The target is peptidase M23 from Fodinibius.

Target sequence: MNTYSDYNFGKVMDYPDNRDALYLFDFSQGYDADFIRSKEWGIGKYNEKRSNMYLESMFHNERNVHMGIDIWTQTGAPVFSFWDGEVAYIQNNDQPGDYGPTIVIKYELNDSPLYALYGHLSEEALEMVSVGEAIKKGQKIATLGSQGVNGGWAPHLHFQLSVEDPQEADMPGVVAPENREEALQTFPDPRIVLGDLY

Starting nanobody, numbered sequentially along its chain: QVQLQESGGGLVQPGGSLRLSCAASGSVYVIMGAGWYRQAPGKQREQVATIDGRKGINYADSVKGRFTISRDNAKNTVYLQMNSLKPEDTAVYYCNAVVADLTGLLVESWGQGTQVTVSS

Folding the sequences together gives this model.
């Protein structure tokens, strides 16, 4: 049962409402760079185990279950808050493979806190909002960062929810399979606020 | 078109030290994560140490306290400092890395291996 069915949440990016325009990637076998670039809007799934034989790195052997949703598009694409909330944390996670500029917004939904992480942002995001600032549904809070600032990734938004206070602008974006069951309770499916992107 | 080149292996006496290097070249923007693996004759390849950009460092129990993994992002190089070496550390050591290519997409690659021999 969707615990938020009475809410009319906003979109976090300007992707089309027509689901046929959203390409659902299957990263369980890796991905093809040219294929990903051929899609104007791509979706990386929540709770996807991203492993295969070529990917024996620690990402795929130890921590390979995705705890957010990826929205793949271009550098500079605007990012919006899905609801009214308050900026809880802002941080530049500036190591390779990390989130780059990151905002966490605290929401009060059904009288309970819910935190949302918006990752892989531009450096502009570090100055567009401030910790403690009240945010409105649909307010532009950031733009997507380039490879040079976003942790080394192709441009995309990592969007992740937490029912627990993360204490900083960071969350584990992938977890090991043995921690999956606990992680699914802490980091719920982002579609509860984003809707059925897939 | 990403190549990994290991170096720093060789012959060493028990109790000695070696530093392995793994340099990434080709269409490489940055190393996102990496690991060192080893394989002794007749054995399966085992994970030795891993490092990622989220400060995730893991070691096999057999090397904890003796080996240190680190990286230099400016040189696109990952290191394994191996101290207090034992004959059972004798193996071919392989580097594995996930790199972001020049467009930010991930490429996984393996090096060719470097021999470490600890003679008793």
């Amino acid at each position: 049962m969707n615990t938020y069915s009475d809410y009319n949440f906003g979109k976090v990016m300007d992707y089309p409402d027509n689901r046929d325009a959203l390409y659902l990637f299957d990263f369980s076998q890796g991905y093809d760079a040219d294929f990903i670039r051929s899609k104007e809007w791509g979706i990386g799934k929540y709770n996807e185990k991203r492993s295969n034989m070529y990917l024996e790195s620690m990402f795929h052997n130890e921590r390979n279950v995705h705890m957010g949703i990826d929205i793949w598009t271009q550098t500079g694409a605007p990012v919006f808050s899905f609801w009214d909330g308050e900026v809880a944390y802002i941080q530049n996670n500036d190591q390779p493979g990390d989130y780059g500029p990151t905002i966490v917004i605290k929401y009060e939904l059904n009288d309970s806190p819910l935190y949302a992480l918006y990752g892989h942002l531009s450096e502009e995001a570090l100055e567009m909002v401030s910790v403690g600032e009240a945010i409105k549904k649909g307010q532009k809070i950031a733009t997507l960062g380039s490879q040079g600032v976003n942790g080394g990734w192709a441009p995309h938004l990592h969007f992740q929810l937490s029912v627990e206070d993360p204490q900083e602008a960071d969350m584990p974006g992938v977890v090991a399979p043995e921690n999956r069951e606990e992680a699914l309770q802490t980091f719920p499916d982002p579609r509860i606020v984003l809707g059925d992107l897939y | 078109q990403v190549q990994l080149q290991e170096s720093g292996g060789g012959l060493v006496q028990p109790g000695g030290s070696l530093r392995l290097s793994c340099a990434a070249s080709g269409s490489v923007y940055v190393i996102m994560g990496a690991g060192w693996y080893r394989q002794a004759p007749g054995k399966q390849r085992e994970q030795v140490a891993t490092i990622d950009g989220r400060k995730g460092i893991n070691y096999a129990d057999s090397v904890k306290g003796r080996f240190t993994i680190s990286r230099d992002n400016a040189k696109n190089t990952v290191y394994l400092q191996m101290n207090s070496l034992k004959p059972e550390d004798t193996a071919v050591y392989y580097c594995n890395a996930v790199v972001a290519d020049l467009t930010g997409l991930l490429v996984e690659s393996w090096g060719q291996g470097t021999q470490v021999t600890v003679s008793s």

All structures and changes in binding described here come from prediction, not measurement.

The first mutant combines A100D, G104T and L105D in CDR3. In the starting design, our initial reference, A100 grazes target Q147 and G152, G104 makes a backbone hydrogen bond with target A154, and L105 packs against target A33 and A154. The mutant ranks far lower and has no reliable pose. Putting charges at nonpolar contacts may be costly, as may restricting a flexible glycine, but these effects cannot be separated.

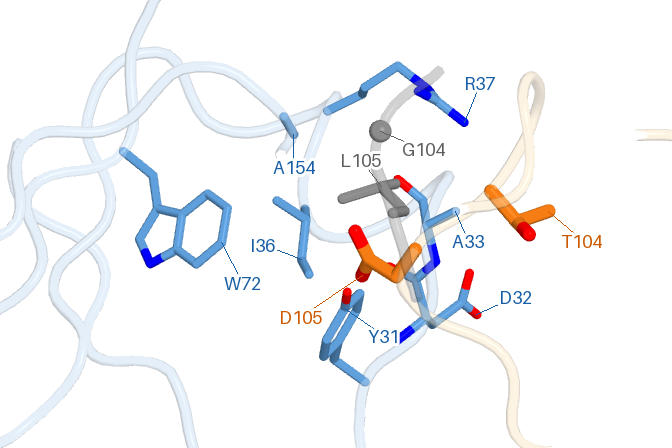
L105D and G104T laid onto the reference pose near target A33 and A154, with old side chains gray, new ones orange and target residues blue. Here and below, any dashes link polar atoms that lie close in one sampled model; the text counts only contacts that most of the models share.

Y29L changes a CDR1 tyrosine that lies against target Q147 and G152. This mutation is expected to hurt badly, and the model no longer places the nanobody with confidence. Leucine is hydrophobic but lacks the broad, flat ring that probably suits this stretch of target loop.

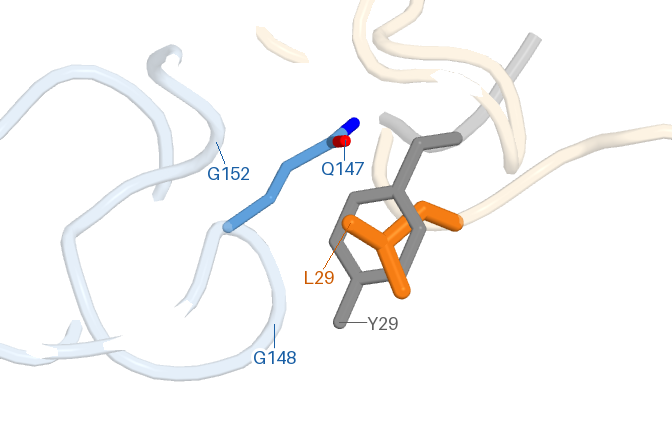
Y29L with target Q147, G148 and G152.

In CDR2, N58K replaces an asparagine that only just reaches target E62. The mutant ranks higher and becomes the reference. The lysine packs against target H60 and E62 and forms a salt bridge with the glutamate, so added length and a complementary charge likely explain the gain. Elsewhere, framework Y37 and Q47 gain hydrogen bonds to target N61, while binder D52 loses its salt bridge to target R63.

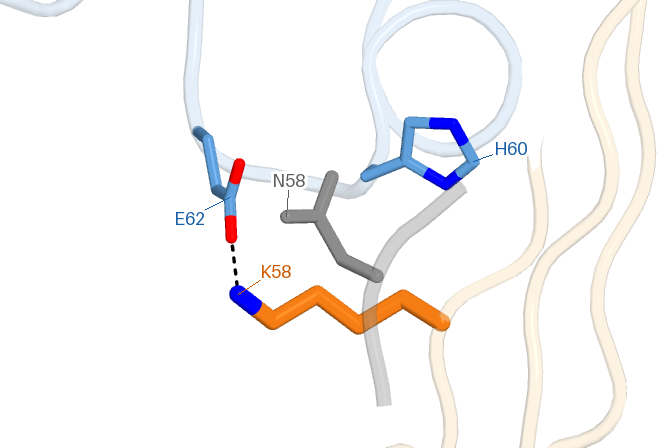
N58K with target H60 and E62.

The next mutant carries V30T in CDR1 with I51V and D52W in CDR2. V30 rests on target P96, I51 skims target S57 and H60, and D52 now packs against and hydrogen bonds to that histidine. Together the mutations are expected to help, and all are carried forward. The pose shifts, with W52 packing among target Y54, F59, R63, G97 and W153 and hydrogen bonding to the G97 backbone. Binder T50 also comes to lie on target M58 and F59, while T30 and V51 make only faint contact. A large indole in an aromatic pocket is a plausible cause, though this mutant alone cannot assign the credit.

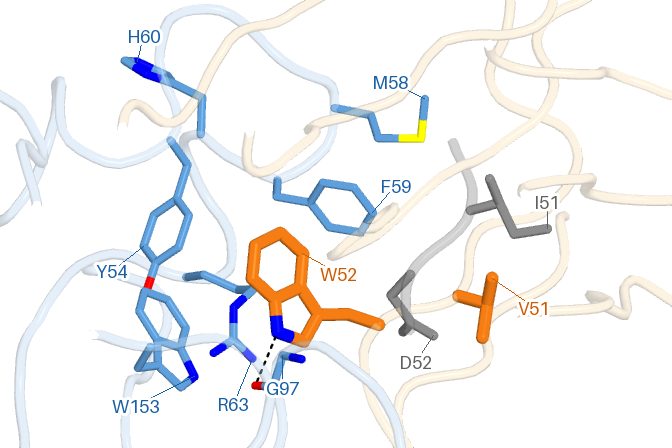
D52W and I51V with target Y54, F59, R63, G97 and W153.

I31M and A34V in CDR1 are tried with R54D in CDR2. I31 is barely in contact with target P96, and A34 with target M58 and F59. R54 forms salt bridges with target E168 and D170 and hydrogen bonds to target N93 and, through its backbone, D98. The combination ranks much lower, with no trustworthy pose. The charge reversal is the chief suspect, since aspartate would face an acidic patch, but the other mutations may contribute.

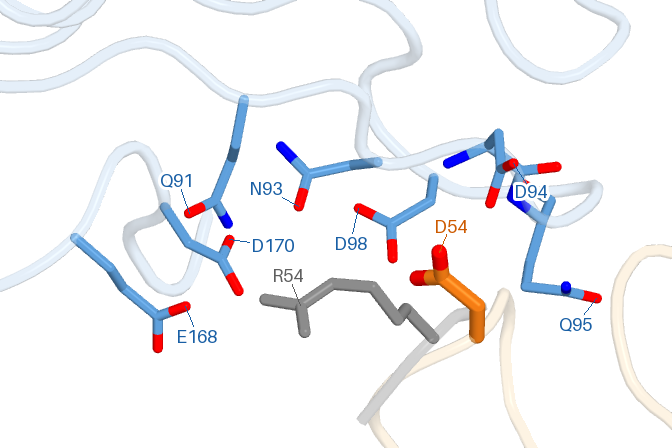
R54D laid onto the reference pose near target N93, D98, E168 and D170.

A100L enlarges a CDR3 alanine that just brushes target G152. It is expected to help, and the reference now includes it. The leucine packs against both Y31 and G152 of the target, apparently covering nonpolar surface that a methyl group could not reach.

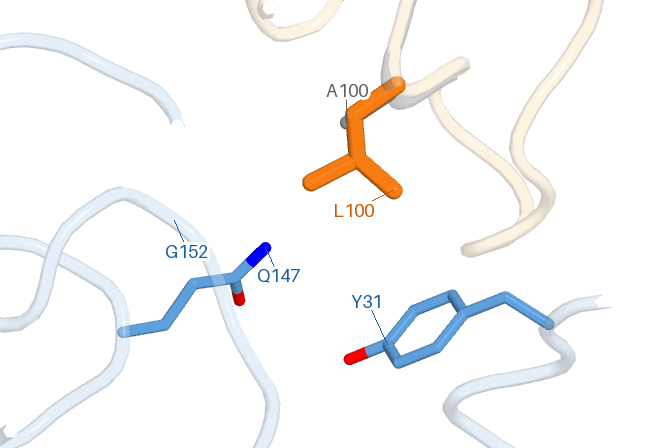
A100L with target Y31, Q147 and G152.

W52I exchanges the tryptophan lodged among target Y54, F59, R63, G97 and W153 for a branched aliphatic residue. This mutant ranks lower. Isoleucine keeps the contacts with target Y54, F59 and R63 but loses W153 and G97, including the hydrogen bond. Hydrophobicity alone seems insufficient here, and the indole's reach and NH group probably matter.

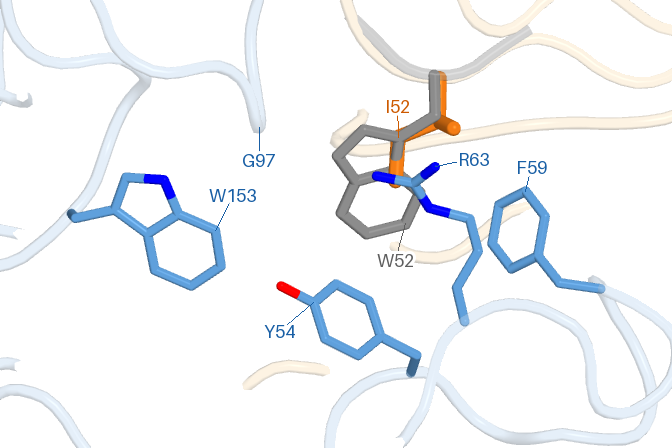
W52I with target Y54, F59, R63, G97 and W153.

M32Y and G35K in CDR1 come together with T103K in CDR3. M32 nestles against target P96, G97 and W153, whereas G35 lightly touches target M58 and T103 lightly touches target D34. The set is expected to hurt severely, and no dependable pose emerges. A rigid ring may not fit where methionine bends, and a lysine at binder position 35 could crowd the hydrophobic contact, but neither is tested alone.

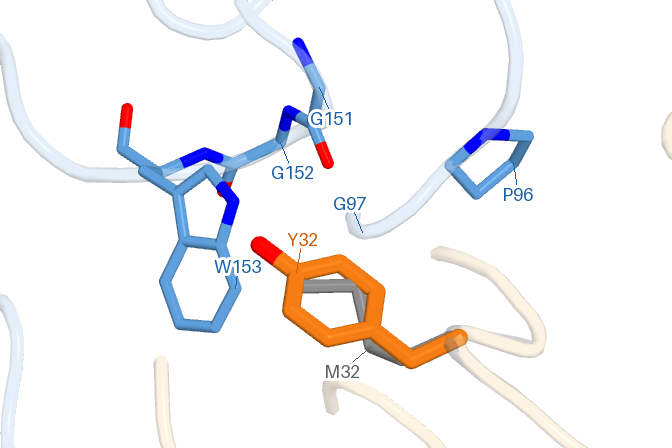
M32Y laid onto the reference pose near target P96, G97 and W153.

Another mutant joins T30V, G33A and W52A. In CDR1, T30 sits on target P96 and G33 is marginally in touch with target F59, while W52 fills its aromatic pocket. The result ranks below the reference. V30 still packs on the proline, but neither new alanine holds a steady contact with the target. Emptying the pocket is the likeliest cause, in line with the isoleucine mutant.

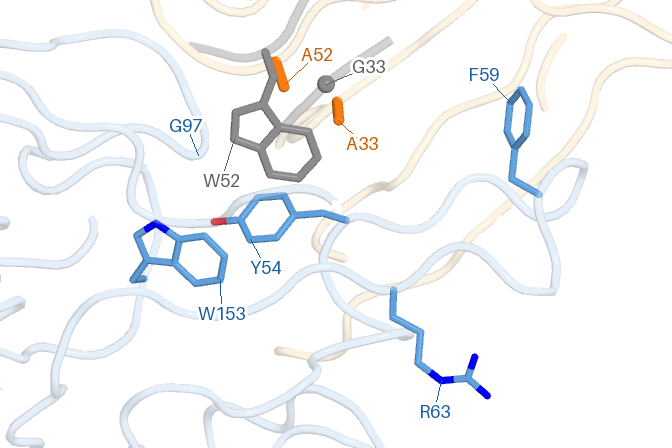
W52A and G33A with target Y54, F59, R63, G97 and W153.

M32I, G53N and T103R alter all three CDRs. M32 lies against target P96, G97 and W153, G53 skirts target Q95, P96 and D98, and T103 grazes target D34. The mutant ranks far lower, and its placement is uncertain. Branching at binder position 32 or a side chain at 53 might disturb the fit against the target's P96 loop, although the arginine cannot be ruled out.

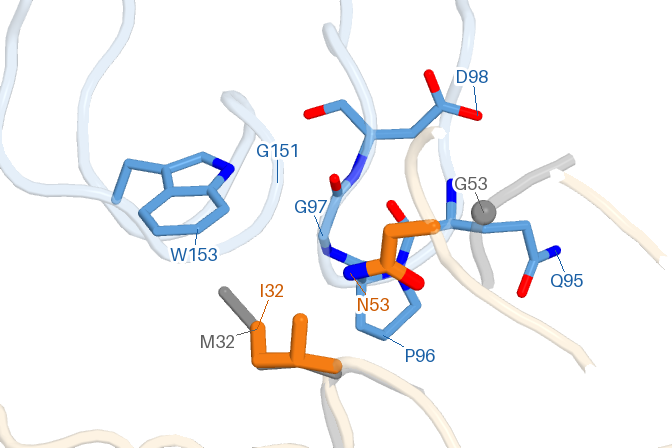
M32I and G53N laid onto the reference pose near target Q95, P96, G97, D98 and W153.

Y29Q and V51M are combined with V98F in CDR3. Y29 packs against target Q147 and V98 against target F59, which V51 scarcely reaches. These mutations are expected to hurt greatly, and the model finds no convincing pose. Losing the tyrosine ring could be enough, given Y29L, and phenylalanine may also be too bulky for the valine's space.

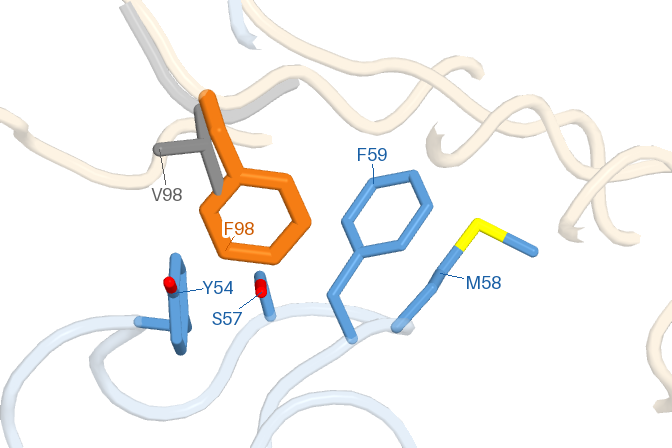
V98F laid onto the reference pose near target Y54, S57, M58 and F59.

G53P changes only the CDR2 glycine beside target Q95, P96 and D98, which it touches lightly. The mutant falls far below the reference in rank. Proline packs on target G97, but the pose shifts, binder Y37 and T50 lose their hold on target M58, and T50 also leaves target F59. Proline restricts the backbone, so it probably distorts the turn that positions binder W52 and R54.

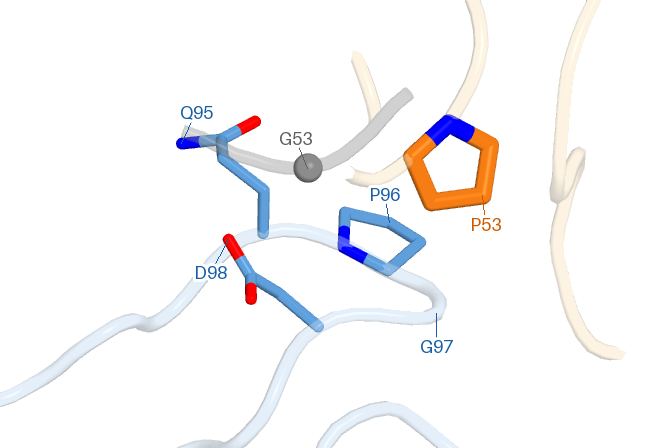
G53P with target Q95, P96, G97 and D98.

V51I restores the starting residue at a position that hardly touches target F59. The mutant ranks about the same, so the reference keeps valine. Isoleucine makes equally little contact, which suggests that I51V contributed little to the earlier gain.

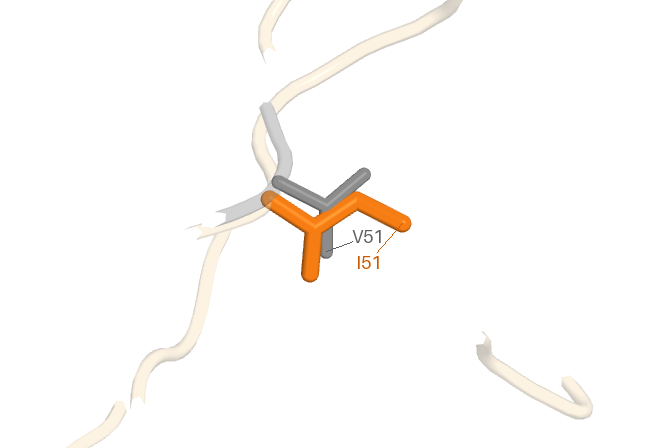
V51I, with no target residue close enough to be drawn.

L105M swaps a CDR3 leucine that now rests against target D32. It is expected to make little difference and is not kept. Methionine packs against the same residue, so either of these similarly sized nonpolar side chains appears adequate.

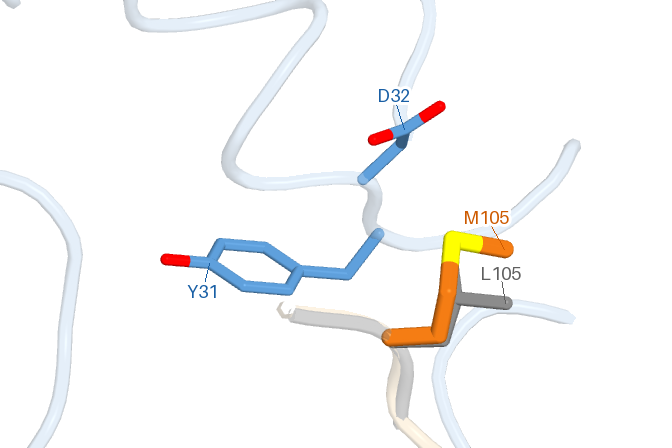
L105M with target Y31 and D32.

W52T puts a small polar residue in place of the tryptophan that spans target Y54, F59, R63, G97 and W153. The mutation is expected to hurt. Threonine packs only on target M58 and F59, and binder Y37 and T50 lose contact with that methionine. Like isoleucine and alanine, it seems too small to occupy the whole pocket.

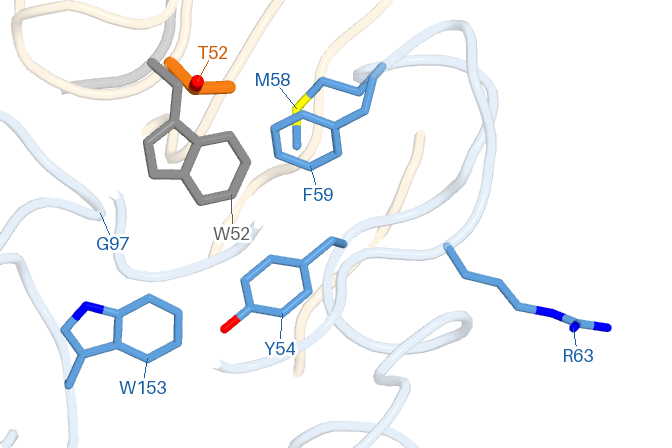
W52T with target Y54, M58, F59, R63, G97 and W153.

Y29V, T30V and R54F are made together. Y29 lies on target Q147 and T30 on target P96, while R54 pairs with target E168 and D170 and hydrogen bonds to target N93 and D98. This mutant ranks much lower. V30 keeps its contact, but V29 barely reaches the glutamine. F54 packs on target Q95 and retains the backbone bond to D98, yet cannot form the salt bridges. Binder L100 also loses its packing against target Y31 and G152. Removing the ring and removing the charge are both plausible causes.

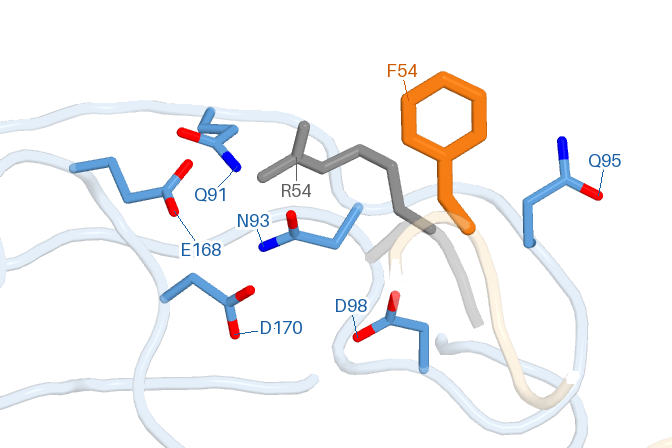
R54F with target N93, Q95, D98, E168 and D170.

G104K adds a long, charged side chain to the CDR3 glycine whose backbone now hydrogen bonds to that of target A33. It is expected to hurt substantially. The backbone bond survives and the lysine gains a salt bridge with target D34, but it also approaches the positive charge of target R37. Binder L100 loses contact with target Y31, and binder N96 with target S57. Repulsion or strain in the loop may outweigh the new ion pair, so a salt bridge needs to be judged with its surroundings.

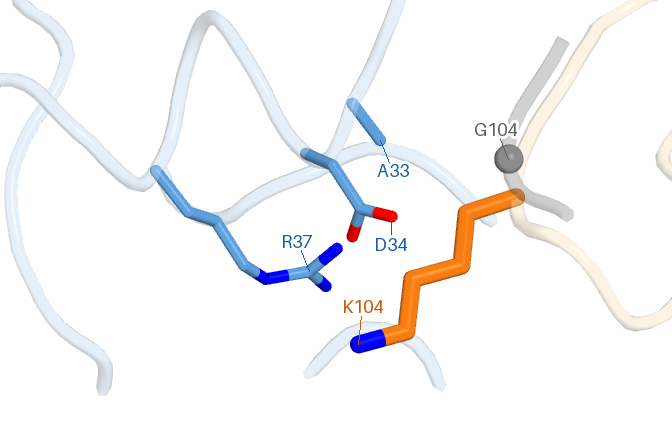
G104K with target A33, D34 and R37.

N96T changes a CDR3 asparagine that packs against target S57 and M58 and hydrogen bonds to the M58 backbone. The ranking is essentially unchanged, and asparagine stays. Threonine retains only the packing on target M58, and the contacts do not explain why the loss costs so little.

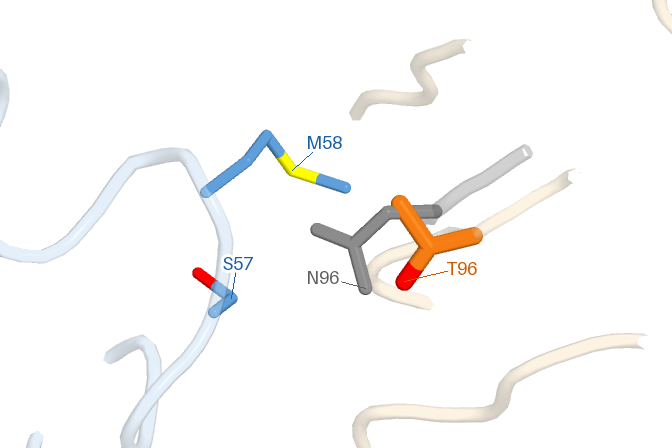
N96T with target S57 and M58.

The best design is the reference carrying V30T, I51V, D52W, N58K and A100L. It ranks far higher than the starting nanobody, and its interface is predicted with confidence.

Final sequence: QVQLQESGGGLVQPGGSLRLSCAASGSVYTIMGAGWYRQAPGKQREQVATVWGRKGIKYADSVKGRFTISRDNAKNTVYLQMNSLKPEDTAVYYCNAVVLDLTGLLVESWGQGTQVTVSS

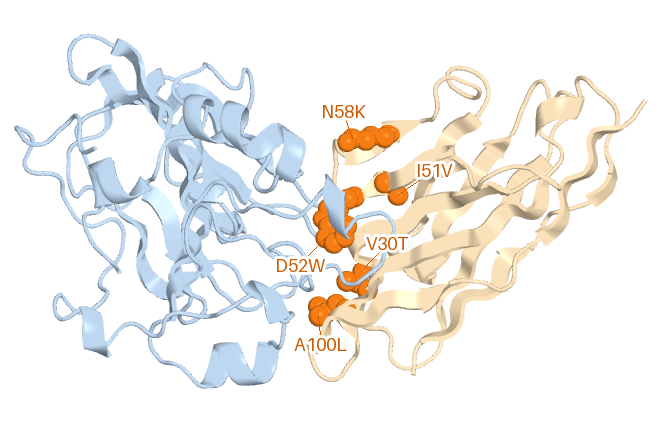
The final complex, with the target pale blue, the binder pale orange and side chains that differ from the start as orange spheres.

For this target, the predictions favor tryptophan at binder position 52, filling the pocket of target Y54, F59, R63, G97 and W153 and bonding to its backbone. They favor positive charges facing acidic patches, with binder K58 opposite target E62 and binder R54 and K55 near target E168. They also favor tyrosine at binder position 29 against target Q147, and leucine at 100 against target Y31 and G152. Binder M32, T50 and V98 supply further packing, although none was mutated alone.

Binder positions 51, 96 and 105 tolerate the conservative swaps tried, while 53 and 104 appear best left as glycine. The predictions argue against shrinking W52, removing the ring of Y29, stiffening the CDR2 turn with proline or placing a positive charge near target R37. Less directly, they also argue against giving up the positive charge of binder R54.